# Minibinder mutants against *Deinococcus geothermalis* acyl carrier protein

The target is the acyl carrier protein of *Deinococcus geothermalis*.

Target sequence: MATFDEVKEVIVDKLGVDADKVTPEARFVEDLGADSLETVELIMGLEDKFGISISDEDAEKIRTVQAAVDYIGSKQ

Starting binder sequence: MRFVREVLKYFTELGHADEFSALIRSALREAGELAERRGYRGVSESQVEEIVDAIAEEVLRLVEEYPGLVTVEDARRIFEENMAYWVERVASR

Computed backbone of the complex, before any changes:
């Protein structure tokens, strides 16, 4: 079962951002400064951490921290 | 960037993730720079991504046809050979 804190760990690891900037409303690109490849690496990191496969269609919808938490919760 | 993700998974299994990631970052920069040199204004990040992902799809086709045999050097050559075409095709729209 995914928690906000577990998702936050992946985000901090993959994007190299300060943990205090990782809020539920934070957008990966606009707020956390993720570039194009970092968003790909983030999706791969989420797949690895939670043992899931994220389709390309679903990956396009995961644009905020809360969206990631919600998506992972829906797959566990 | 769906095709980039698939090719990155392939190179990750081979232990070349860092080298391929460096190639992709260079390609993203080059696509934007080449579009500007050709006089296209306002080329968006999404257009740059589309250019790079289109080329990555060509790499992926080779990976699917010749599993385990495609190298980062092969991918680099494909990016070099196809960049100008895709910049023109995408940035001109």
């Amino acid at each position: 079962m995914a928690t906000f804190d577990e998702v936050k760990e992946v985000i901090v690891d993959k994007l190299g951002v300060d943990a205090d900037k990782v809020t539920p409303e934070a957008r990966f690109v606009e707020d956390l400064g993720a570039d194009s490849l970092e968003t790909v690496e983030l999706i791969m990191g989420l797949e690895d951490k939670f043992g899931i496969s994220i389709s390309d269609e679903d990956a396009e919808k995961i644009r905020t921290v809360q969206a990631a938490v919600d998506y992972i919760g829906s797959k566990q | 960037m769906r095709f980039v993700r698939e090719v990155l998974k392939y190179f990750t299994e081979l232990g070349h993730a860092d080298e391929f990631s460096a190639l992709i970052r260079s390609a993203l920069r080059e696509a934007g720079e080449l579009a500007e040199r050709r006089g296209y204004r306002g080329v968006s990040e999404s257009q740059v991504e589309e250019i790079v992902d289109a080329i990555a799809e060509e790499v992926l086709r080779l990976v699917e046809e010749y599993p385990g045999l495609v190298t980062v050097e092969d991918a680099r050559r494909i990016f070099e050979e196809n960049m100008a075409y895709w910049v023109e095709r995408v940035a001109s729209r």

All structures and binding effects described here are predicted by computation, and none is measured in a laboratory.

## K9Y and S21A

The first binder mutant combines K9Y with S21A, and its predicted affinity is about that of the starting design, which remains the incumbent. In helix 1, K9 lies against target M44 and forms a salt bridge with target E47. Y9 also covers M44, and hydrogen-bonds to its backbone and to target E47 and D48. In helix 2, A21 gives up the serine's hydrogen bond to target E41. The gains and losses may offset each other.

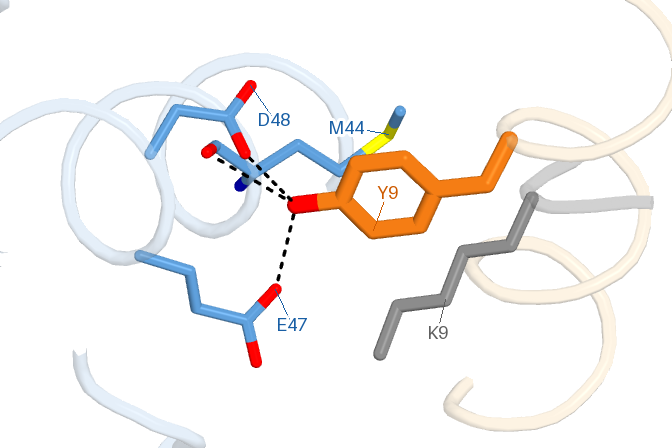
K9Y beside target M44, E47 and D48, with the old side chain in gray, the new one in orange and target residues in blue. Here and below, any dashes link polar atoms that lie close in one sampled model; the text goes by what most predictions agree on, which may be fewer bonds.

## L8Y and K9Y

With L8Y and K9Y, the mutant is expected to be a slightly stronger binder, and it becomes the incumbent. L8 in helix 1 touches only target M44, whereas Y8 spans target L37, E41 and M44 and hydrogen-bonds to E41. Y9 again bonds to target E47 and the M44 backbone. A ring tipped with a hydroxyl plausibly suits this partly hydrophobic, partly acidic surface, although neither change is tested alone.

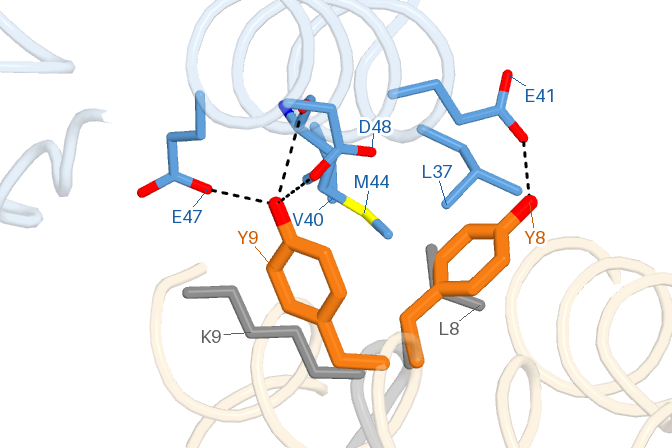
L8Y and K9Y with target L37, V40, E41, M44, E47 and D48.

## N82R

N82R is predicted to be harmless but offers no gain, so it is not kept. Neither asparagine nor arginine at this helix 4 position makes a lasting contact with the target, which fits the neutral result.

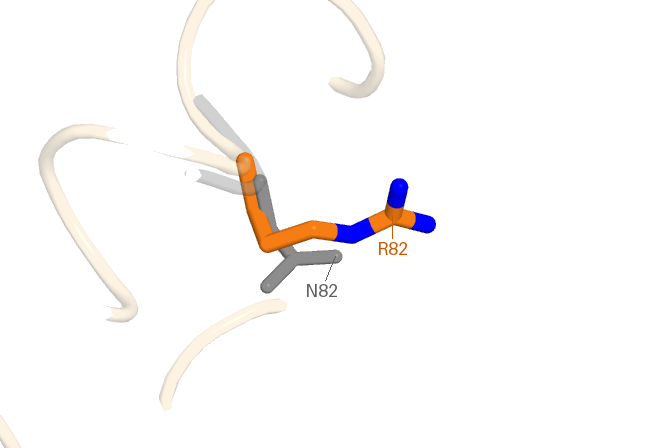
N82R, with no target residue near enough to be drawn.

## Y9L

Predicted affinity decreases sharply with Y9L, and the incumbent stays. Leucine cannot make the tyrosine's hydrogen bonds to target E47 and the M44 backbone. Their loss may be responsible, but the mutant cannot be placed reliably on the target, so its contacts are unknown.

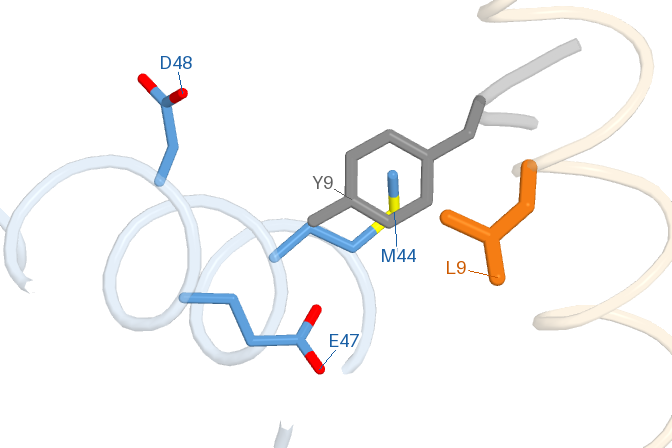
Y9L near target M44, E47 and D48.

## R5Y and R25Y

Together, R5Y and R25Y are predicted to be very harmful and are discarded. R5 in helix 1 lies across target V40, I43 and M44, pairs with E47 and hydrogen-bonds to the I54 backbone. R25 in helix 2 pairs with target D35 and rests on L37. Removing both positive charges from an acidic interface is a likely cause, but the mutant has no dependable modelled position, and the two effects cannot be separated.

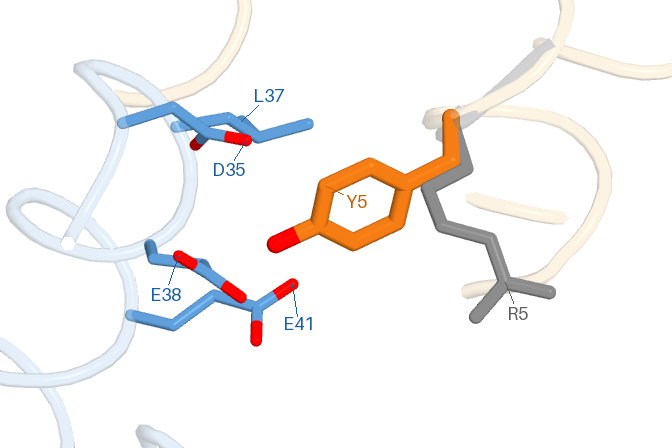
R5Y with target D35, L37, E38 and E41, the old binder overlaid on the new pose.

## S21I

The S21I mutant is expected to be a much weaker binder and is dropped. In the incumbent, S21 only grazes target L37 and E41, yet with isoleucine no convincing complex emerges. The larger, branched side chain may crowd this spot, though the serine's light contacts do not establish why the penalty is so large.

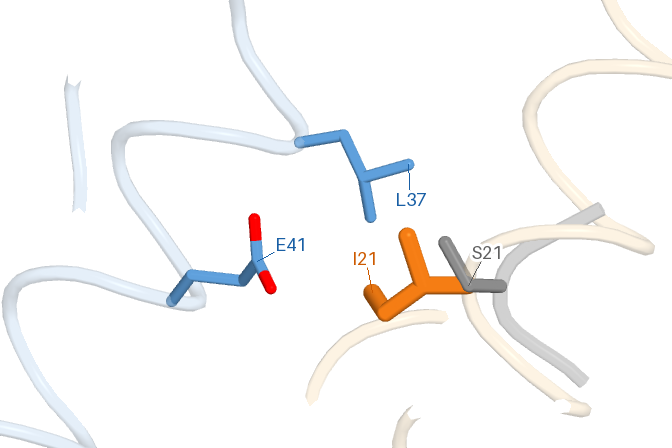
S21I next to target L37 and E41.

## Y9E

Y9E causes a large decrease in predicted affinity, so Y9 is retained. Glutamate removes the ring that covers target M44 and, in the incumbent's arrangement, would bring a negative charge close to target E47. Either could disfavor that arrangement, but the mutant's placement is too uncertain to confirm this.

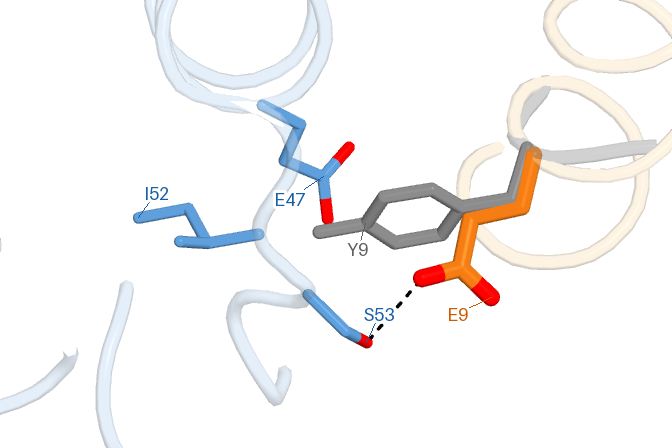
Y9E with target E47, I52 and S53, the old binder superimposed on the new pose.

## S21A and A54R

The pairing of S21A with A54R is predicted to be helpful, and both changes enter the incumbent. A21 brushes target L37 and E41 just as serine does, and binder position 54, in helix 3, has no steady partner on the target before or after. The contacts do not explain the gain. Alanine favors helices and arginine adds charge opposite to the target's, but neither change can be credited alone.

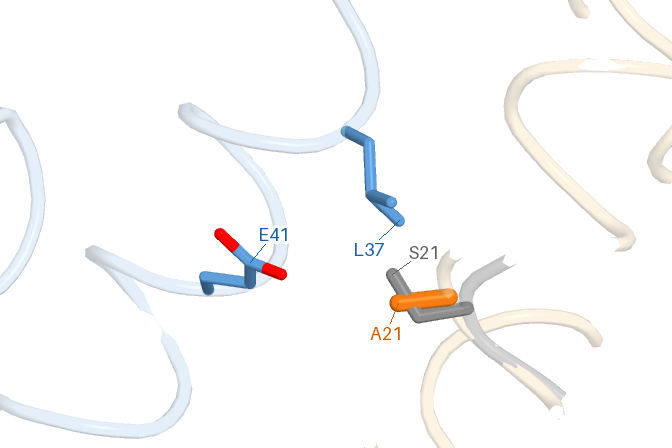
S21A next to target L37 and E41.

## M1Q and R5F

The mutant carrying M1Q and R5F is expected to be a weaker binder and is not adopted. M1, in the N-terminal loop, rests on target S36 and V40, while Q1 merely skims target E41. The binder docks differently, with F5 against target L37, E38 and E41. Phenylalanine cannot reproduce the links from R5 to target E47 and the I54 backbone, which may help set the original orientation, though M1Q could also contribute.

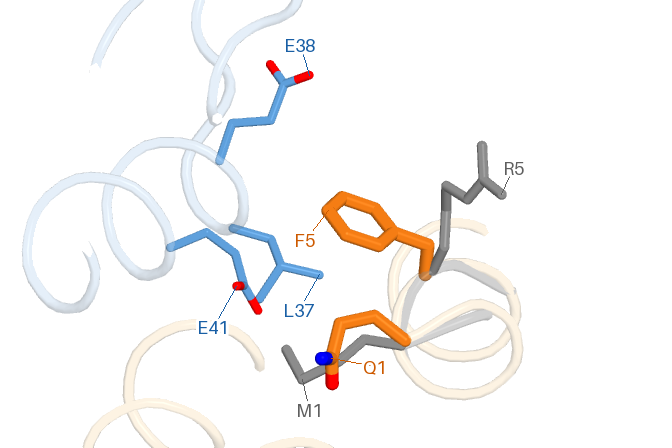
R5F and M1Q with target L37, E38 and E41, the old binder overlaid on the new pose.

## Y9L and E49Q

Combining Y9L with E49Q is predicted to be very harmful, and the incumbent stands. L9 still touches target M44 but lacks the tyrosine's hydrogen bonds. Binder R5 also loses its salt bridge to target E47, and binder E6 comes near the like-charged target D56. In helix 3, Q49 preserves the glutamate's contacts with target S36. Y9L is the likelier cause, given its earlier result alone.

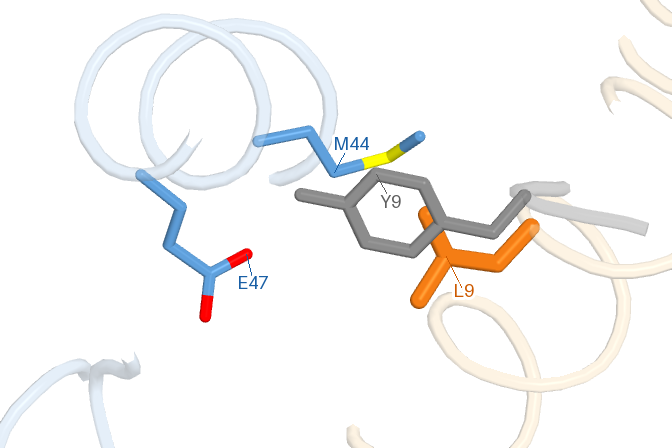
Y9L beside target M44 and E47.

## Y8F and E49D

With Y8F and E49D, predicted affinity decreases steeply, and neither change is kept. F8 covers target L37, E41 and M44 as before, but has no hydroxyl to bond to E41. The shorter D49 still hydrogen-bonds to target S36 but no longer rests against it, and binder Y9 loses its bond to the target M44 backbone. The missing hydroxyl, the reduced reach or both may be responsible.

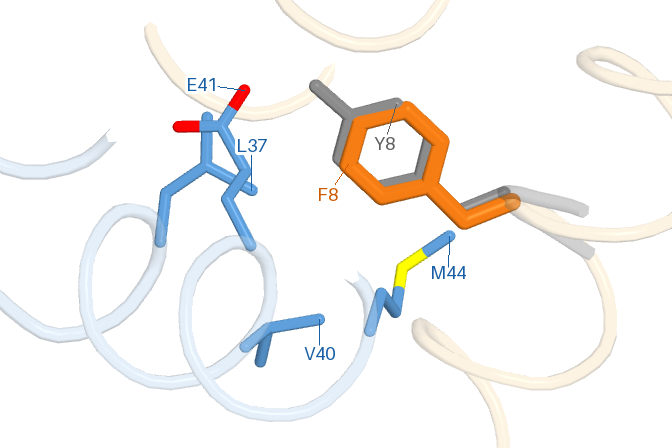
Y8F among target L37, V40, E41 and M44.

## R2Y and L28S

R2Y and L28S leave predicted affinity essentially unchanged and are not carried forward. In the N-terminal loop, Y2 leans on target D56 as R2 does. In helix 2, S28 gives up only a glancing contact with target S36. Binder Y9 again loses its bond to the target M44 backbone, which suggests that this bond is dispensable on its own.

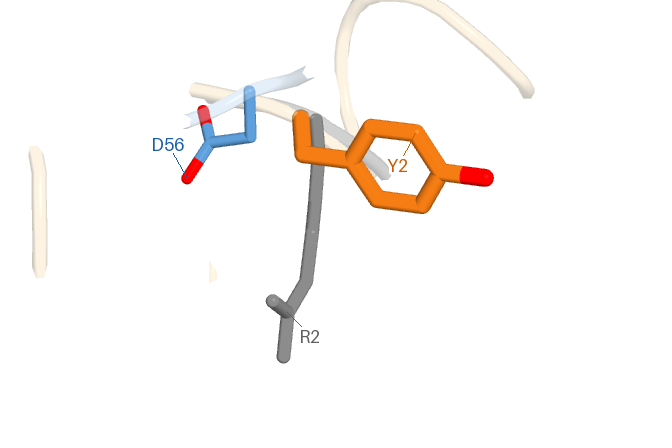
R2Y beside target D56.

## E6P

Predicted affinity increases with E6P, and this mutant becomes the incumbent. Position 6, early in helix 1, makes no persistent target contact with either side chain, but binder Y9 now also lies against target E47. The benefit is presumably indirect. Proline may stiffen the start of the helix, and it removes a negative charge from a binder facing an acidic target.

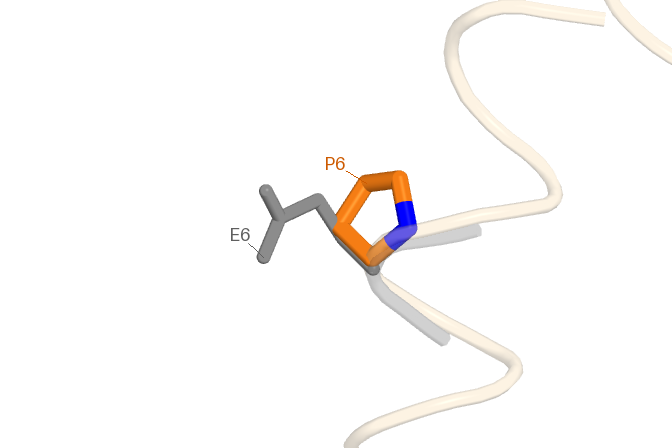
E6P, with no target residue close enough to be shown.

## Y9D

Y9D is predicted to be harmless, but brings no improvement and is not adopted. Y9 touches and hydrogen-bonds to target M44 and E47, whereas D9 has no stable contact and the binder sits differently on the target. The result therefore reflects another arrangement and does not show that aspartate can do the tyrosine's job.

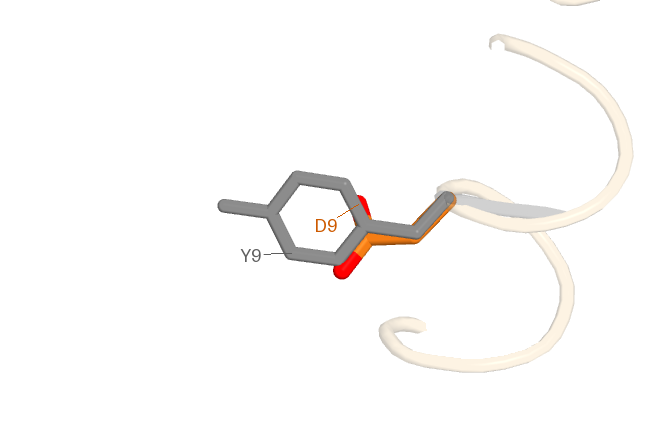
Y9D, with the old binder overlaid on the new pose and no target residue near enough to be drawn.

## Y9R and T12K

The mutant with Y9R and T12K is expected to be a weaker binder, so the incumbent is retained. R9 keeps the contacts with target M44 and forms salt bridges with target E47 and D48. In helix 1, T12 scarcely reaches target M44, while K12 pairs with target D48 but sits near target K14. Binder L28 and E45 also lose their contacts with target S36. These losses and the repulsion between lysines may outweigh the new salt bridges.

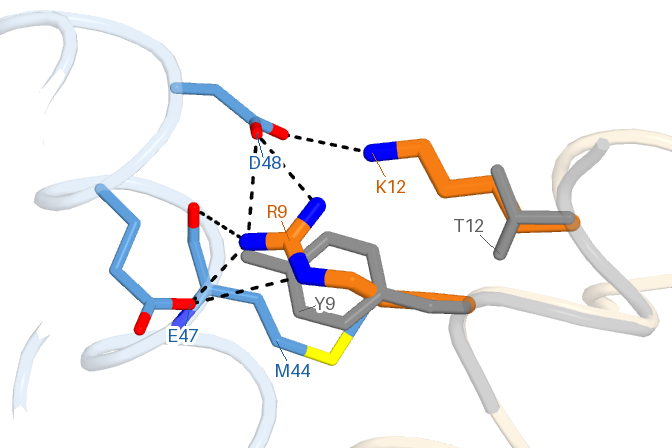
Y9R and T12K with target M44, E47 and D48.

## The design with E6P, L8Y, K9Y, S21A and A54R

The best design overall carries E6P, L8Y, K9Y, S21A and A54R. It is expected to be a much stronger binder than the starting design, and its interface is predicted with confidence.

Final binder sequence: MRFVRPVYYYFTELGHADEFAALIRSALREAGELAERRGYRGVSESQVEEIVDRIAEEVLRLVEEYPGLVTVEDARRIFEENMAYWVERVASR

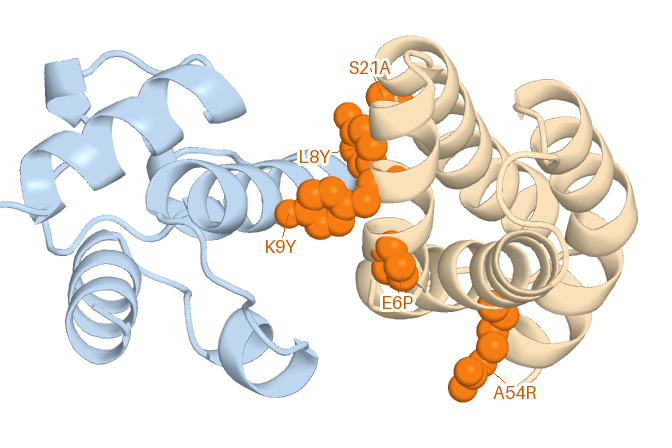
The final complex, with the target in pale blue, the binder in pale orange and side chains that differ from the start as orange spheres.

The predictions favor a binder that covers target L37, V40, I43 and M44 while bonding to the surrounding acidic residues. Helix 1 carries much of this interface. Arginine at binder position 5 lies across the hydrophobic patch and reaches target E47, D56 and the I54 backbone. Tyrosines at positions 8 and 9 combine packing with hydrogen bonds to target E41 and E47, respectively.

Around this core, binder R2 pairs with target D56, and binder R25 with target D35 and E41. Binder M1 and I24 add hydrophobic contact, while binder L28, E45 and E49 surround target S36. Proline is favored at binder position 6 despite making no steady contact, and a small side chain at position 21.

The predictions argue against isoleucine at binder position 21 and leucine or glutamate at position 9, where aspartate breaks even only in a different pose. On the less certain evidence of paired changes, they also disfavor an aromatic residue at position 5, trimming Y8 and E49 together, and placing positive charge beside target K14.